Shaping a minibinder for molybdenum cofactor biosynthesis protein B

The target is the bacterial molybdenum cofactor biosynthesis protein B, represented by this sequence: MNRIDESRPFIPLKIAVLTVSDTRSLEEDRSGSTLAGRLSDAGHELADRKIVSDDVLAIQSVVNGWISDETIDVIITTGGTGFTGRDVTPEAIEPLFEKRMDGFSEVFHRISYDKIGTSTIQSRATGGVAGATYIFVLPGSPGACKDAWDGILKWQLDYRHMPCNFVEIMTRLDEHLKRG

The starting design is a 65-residue minibinder: SKESVRATRRRLRREIIYAAEAESLAASETAGEHADEIAELRRLVGGKTLAQVQEMYRAYNKLLQ

Modelled complex:
Amino acid sequence: MNRIDESRPFIPLKIAVLTVSDTRSLEEDRSGSTLAGRLSDAGHELADRKIVSDDVLAIQSVVNGWISDETIDVIITTGGTGFTGRDVTPEAIEPLFEKRMDGFSEVFHRISYDKIGTSTIQSRATGGVAGATYIFVLPGSPGACKDAWDGILKWQLDYRHMPCNFVEIMTRLDEHLKRG
Amino acid sequence: SKESVRATRRRLRREIIYAAEAESLAASETAGEHADEIAELRRLVGGKTLAQVQEMYRAYNKLLQ
């Protein structure tokens, strides 16, 4: 059950959005626009937004640059998650994970199953940690982006969310002050 | 040299958490029972209020754009 602790402050993050598509321009990219709008409406900051082709090296070039960018806390990608030969986003990004969030994939597909039934198995969704950056890989439709944001990411990227959220962990992992 | 942007952003977020906790405890019906904890939290943020640290975080992030 999602629950907000009103005594906690909201802590804005800087989030980058990547659309993986051979055919979309920024004007045509409804999935990327959905993510950018939702994260901004939640109070976070869009740090960067790009579109790249369905190409492993192109995807990795952008994502590795953002992982190295100390201003970026979260990367969200959309597209390239099916099972055709052109769907390569998980293959490009999952090797970069130091820790894989299997639970993200499980929760996404449970939410998706409630809406589209067994069709949910036609798309992959995954998430993980690379360096100090959280990465979430989403299917390419605007509906899937809405499901992932509204059902999972808006809660897990909110310090006020109880009992656990990724903002709380992020802040504590790099404590330079010892309790002592 | 300039300390890591990542480290600075994490420190400011941690200070937000500490300042918020201090103000929440200080506003509670049990504030007297937490006097030492409130004082330590305030020391860790240099006496800054939640609003002050939130503005520092916002301003720092804006400089990074």

The site consists largely of loops. The target's P9, I11, P12 and Y159 offer a mostly nonpolar surface, its E70, T71 and D73 form an acidic stretch, and a helix carrying its M170, T171 and D174 lies alongside. The binder meets this site mainly through helix 1, with support from helix 3. All the structures and binding effects described here are computed, and none has been measured in a lab.

Each design is made by swapping residues in the template, meaning the best binder so far, and is then compared with it.

The first swap is V5D, in helix 1, where the valine rests against the target's E70 and hydrogen-bonds to it through the backbone. The change is predicted to impair binding greatly. The backbone bond survives, but a negative side chain now sits close to E70, and repulsion between the two is the likely cost.

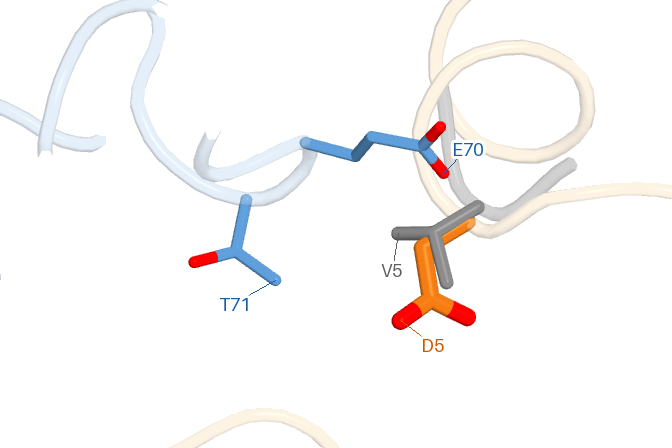
V5D beside the target's E70 and T71, with the old side chain in gray, the new one in orange and target residues in blue. The close-ups each come from a single predicted structure, whose polar contacts are dashed; the text follows the consensus of the predictions, so the two can differ.

L44F/L50G changes a helix 2 leucine with no steady target contact and a helix 3 leucine that only grazes the target's P9. Predicted binding is much impaired. Neither new residue keeps a steady contact, and the binder shifts, gaining contacts with the target's Y159 and F10 while its V5 leaves the target's E70. Glycine may weaken helix 3, or phenylalanine may disturb the binder's own packing.

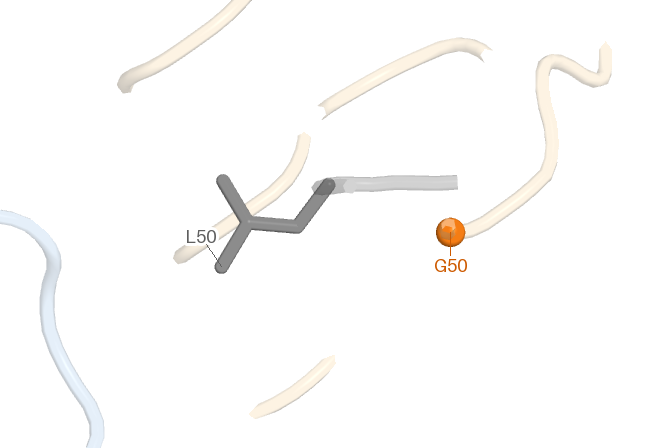
L50G, with the old binder laid onto the new pose and no target residue near enough to draw.

V5Y/Q54V replaces the valine next to the target's E70, along with a helix 3 glutamine that brushes the target's P9 and F10. Together, the swaps are predicted to impair binding severely. The binder can no longer be placed reliably, so there are no new contacts to explain the result.

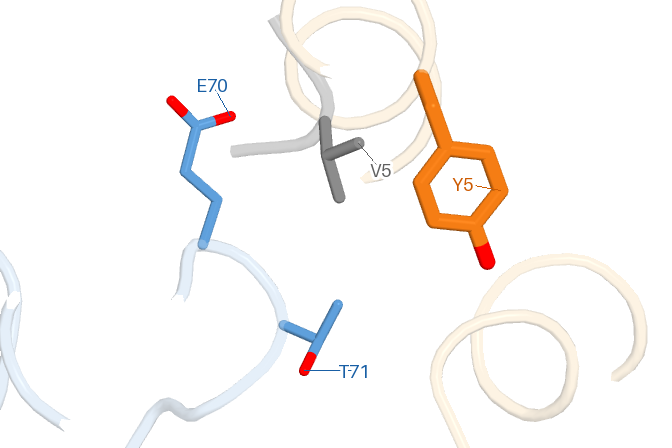
V5Y laid onto the template's pose, near the target's E70 and T71.

R9D reverses a charge in helix 1. The arginine forms a salt bridge with the target's D73, lies against its K14 and T71, and hydrogen-bonds to the T71 backbone. This design is predicted to impair binding sharply, and its position on the target becomes uncertain. Aspartate probably lacks the reach for those contacts, besides bringing negative charge to an acidic loop.

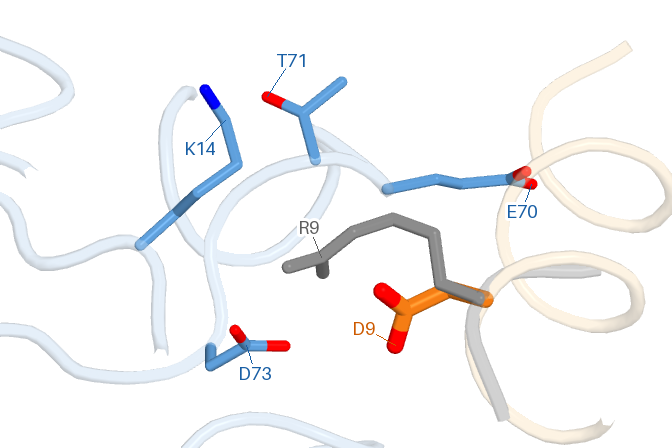
R9D overlaid on the template's pose, with the target's K14, E70, T71 and D73.

Farther along helix 1, I17M replaces an isoleucine nestled against the target's I11, Y159 and T171. The swap is predicted to improve binding, and this design becomes the template. Methionine keeps I11 and Y159 and reaches the target's V167 in place of T171, while the binder's L50 settles against the target's P9. A longer, more flexible nonpolar chain seems to fit this patch better than a branched one.

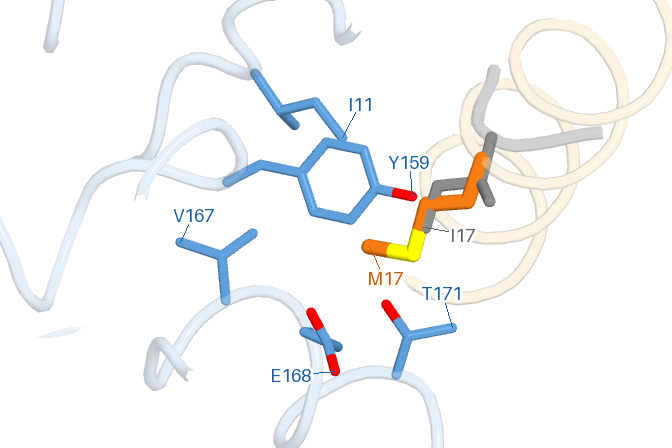
I17M among the target's I11, Y159, V167, E168 and T171.

R6Y alters a helix 1 arginine that hydrogen-bonds to the backbone of the target's I67 and D69 and contacts its E70 and A132. A large impairment of binding is predicted. Tyrosine retains the E70 and A132 contacts and adds a hydrogen bond to the target's D174, but the bonds to I67 and D69 disappear. Arginine can donate to several backbone carbonyls at once, which a lone hydroxyl probably cannot make up for.

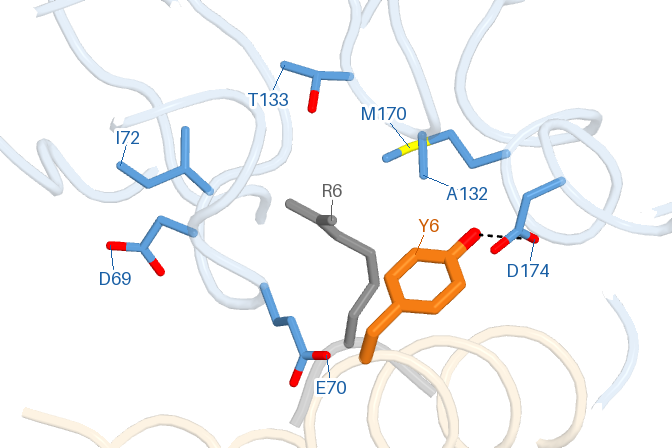
R6Y with the target's D69, E70, A132 and D174.

In M17Q/L50A, the binder's methionine starts out touching the target's I11, Y159 and V167, and its leucine touches the target's P9. The pair is predicted to impair binding heavily. No dependable bound arrangement emerges. One swap adds polarity and the other removes bulk, so either could weaken the fit to this nonpolar surface.

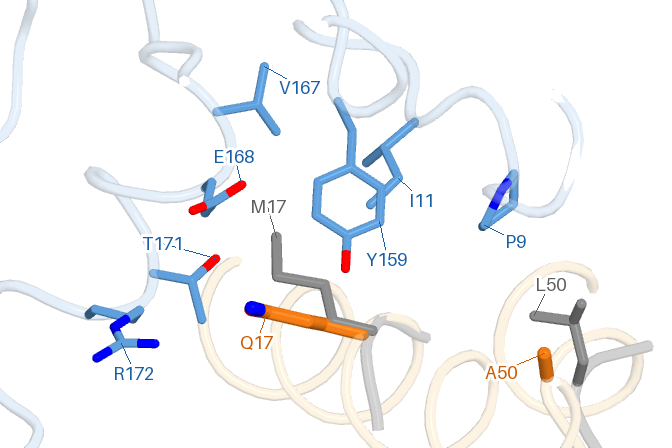
M17Q/L50A laid onto the template's pose, with the target's P9, I11, Y159 and V167.

R10Q/E15D makes two changes in helix 1. The arginine touches the target's T171 and forms a salt bridge with its D174, while the glutamate has no steady target partner. Binding is predicted to improve, and both swaps join I17M in the template. The binder's Q10 gives up the salt bridge, but lies against the target's M170 and T171 and hydrogen-bonds to the M170 backbone. The binder's R13 now reaches M170 too, and its D15 makes no steady contact. The fit around M170 is a plausible cause, although the two swaps are not tested separately.

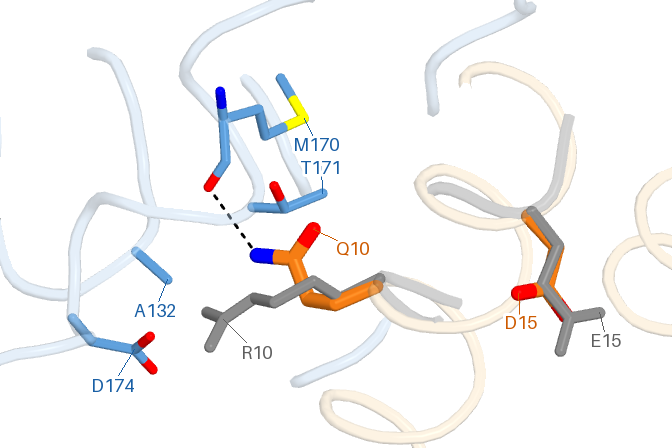
R10Q/E15D with the target's A132, M170, T171 and D174.

R13I replaces the helix 1 arginine that spans the target's I11 and M170 and pairs with its D73. The swap is predicted to impair binding drastically, leaving no trustworthy pose. Isoleucine is short and cannot hydrogen-bond through its side chain, so losing the link to D73 is a reasonable explanation.

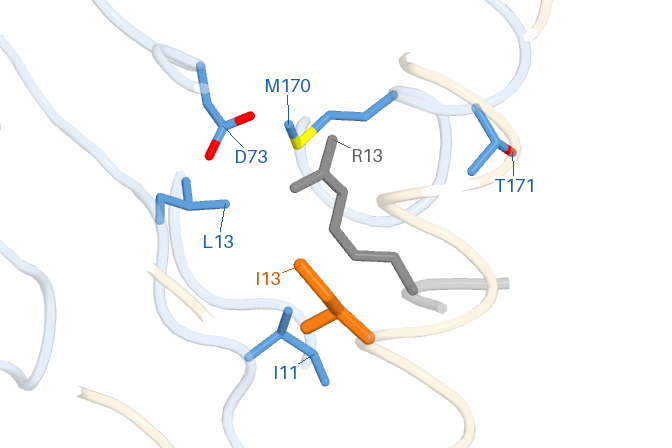
R13I near the target's I11, L13, D73 and M170.

Q10R/A20D returns arginine to the position where glutamine bonds to the target's M170 backbone, and changes a helix 1 alanine that sits against the target's P9. This combination is predicted to impair binding. The binder's R10 regains its salt bridge with the target's D174, but loses M170 and comes close to the target's positive K178. The binder's D20 still touches P9, placing a charge against a nonpolar ring. Either change could be responsible.

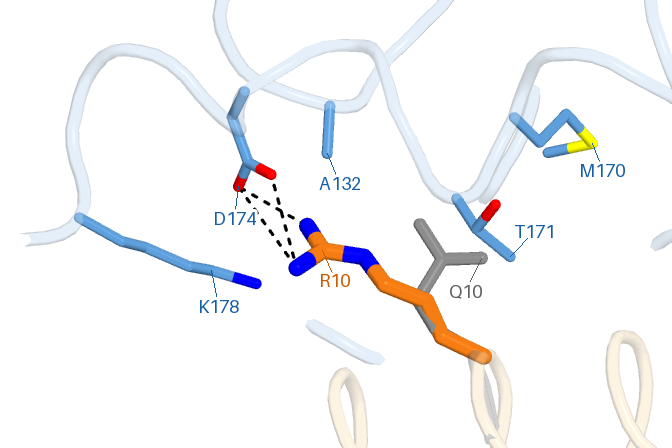
Q10R with the target's M170, T171, D174 and K178.

R9V puts valine in place of the arginine that contacts the target's K14, T71 and D73. Modelled binding is strongly impaired. Valine makes no steady target contact, and the neighboring binder residue Q10 loses its hold on the target's M170. Since a neutral replacement fares badly, as the acidic one does, arginine's own reach and bonding appear to matter here.

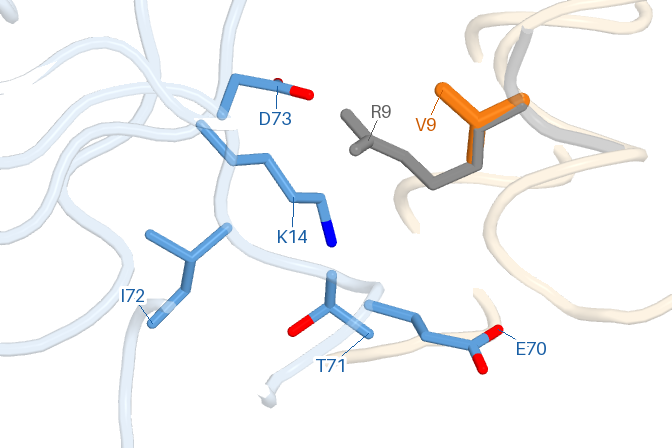
R9V beside the target's K14, T71 and D73.

V5I/L64M changes the valine against the target's E70 and a helix 3 leucine against the target's T71. Binding is predicted to stay about the same, so the template is kept. Isoleucine reproduces valine's contacts, while methionine only skims T71. Position 5 apparently accepts a similar branched, nonpolar side chain, and close contact at position 64 may matter little.

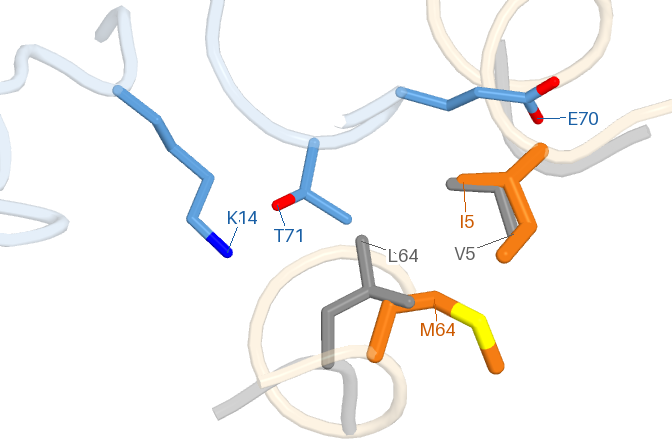
V5I/L64M with the target's K14, E70 and T71.

M17I/Y57F involves both contacting helices. The methionine now touches the target's I11, Y159, V167 and E168, while the helix 3 tyrosine rests on the target's I11 and P12 and hydrogen-bonds to the P12 backbone. The swaps are predicted to impair binding by a wide margin. Isoleucine keeps only I11 and Y159, and phenylalanine touches only P12, with no hydroxyl to make the bond. The binder's Q10 also loses its close fit against the target's M170. The earlier I17M result suggests that methionine accounts for some of the loss, and the hydroxyl may contribute too.

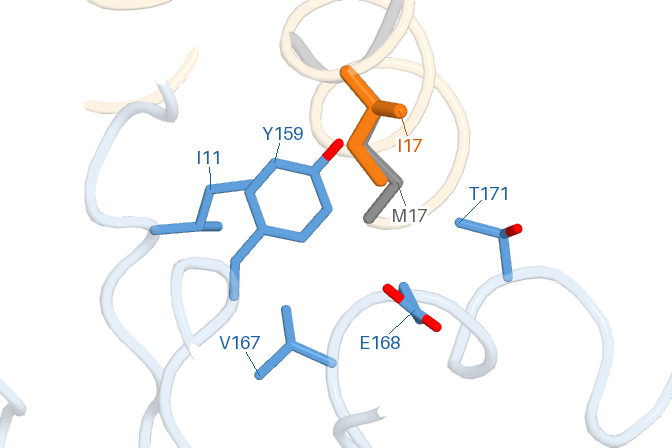
M17I among the target's I11, Y159, V167 and E168.

R13Y brings an aromatic ring to the spot where arginine contacts the target's I11 and M170 and forms a salt bridge with its D73. It is predicted to impair binding. Tyrosine keeps those neighbors, adds the target's L13 and hydrogen-bonds to D73, while the binder's Q10 turns from M170 to the target's D174 and K178. A neutral hydrogen bond may partly replace the salt bridge, which would explain why tyrosine costs less than isoleucine.

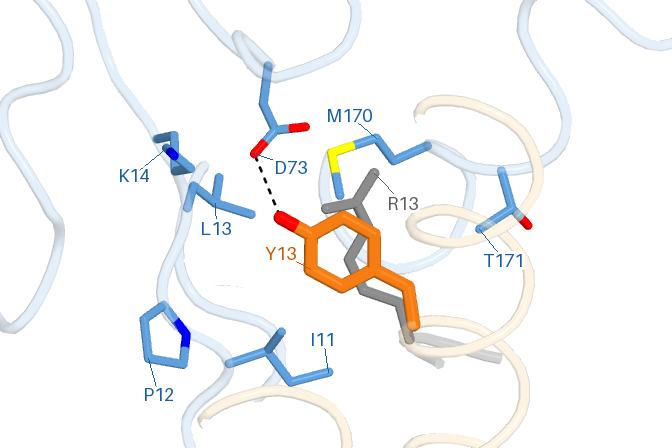
R13Y with the target's I11, L13, D73 and M170.

Q10L/I16V replaces the glutamine at the target's M170 and T171 and shortens a helix 1 isoleucine lying on the target's P9 and I11. The prediction is impaired binding. Both new residues keep the same neighbors, but leucine cannot make the hydrogen bond to the M170 backbone. That loss is a likely reason, though the smaller valine could share the blame.

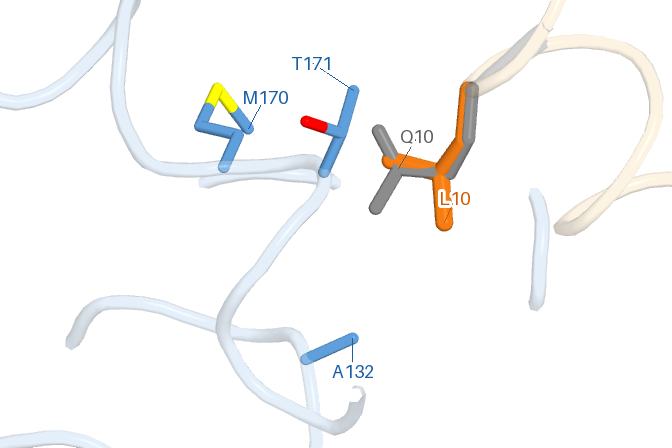
Q10L near the target's A132, M170 and T171.

R6Y/M17E changes the arginine bonded to the target's I67 backbone and the methionine set among the target's I11, Y159, V167 and E168. This design is predicted to impair binding greatly, and its placement is too uncertain for contacts to be read. R6Y is already costly alone, and glutamate probably suits neither the nonpolar patch nor the negative E168.

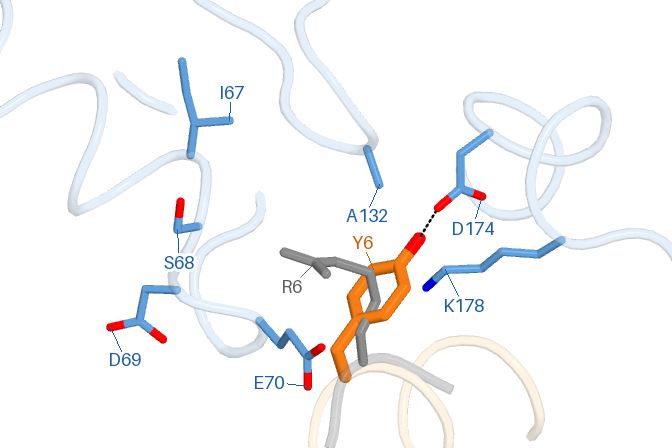
R6Y with the target's I67, D69, E70, A132 and D174.

The best design overall carries R10Q/E15D/I17M. It has a confidently modelled interface and is predicted to bind far better than the start. Its sequence is: SKESVRATRQRLRRDIMYAAEAESLAASETAGEHADEIAELRRLVGGKTLAQVQEMYRAYNKLLQ

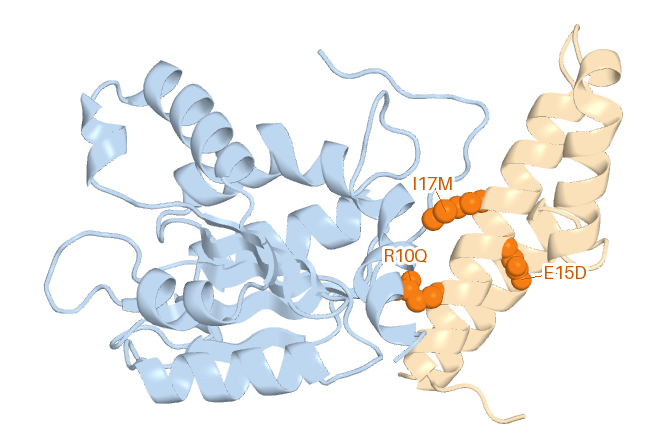
The final complex, with the target in pale blue, the binder in pale orange and the side chains that differ from the start as orange spheres.

Against this target, the predictions favor arginines at binder positions 6, 9 and 13. The first bonds to the target's backbone at I67, and the other two pair with its D73. They also favor a flexible, nonpolar methionine at position 17, reaching the target's I11, Y159 and V167. Glutamine at position 10 and tyrosine at position 57 appear useful for bonding to the target's backbone at M170 and P12, respectively, though that evidence comes from paired swaps.

With the same caveat, the predictions favor keeping the binder's nonpolar I16, A20 and L50 around the target's P9, and accept either valine or isoleucine at position 5. They argue against negative charge beside the target's E70 and D73, polar or charged side chains on its nonpolar patch, and swaps that give up hydrogen bonds to its backbone.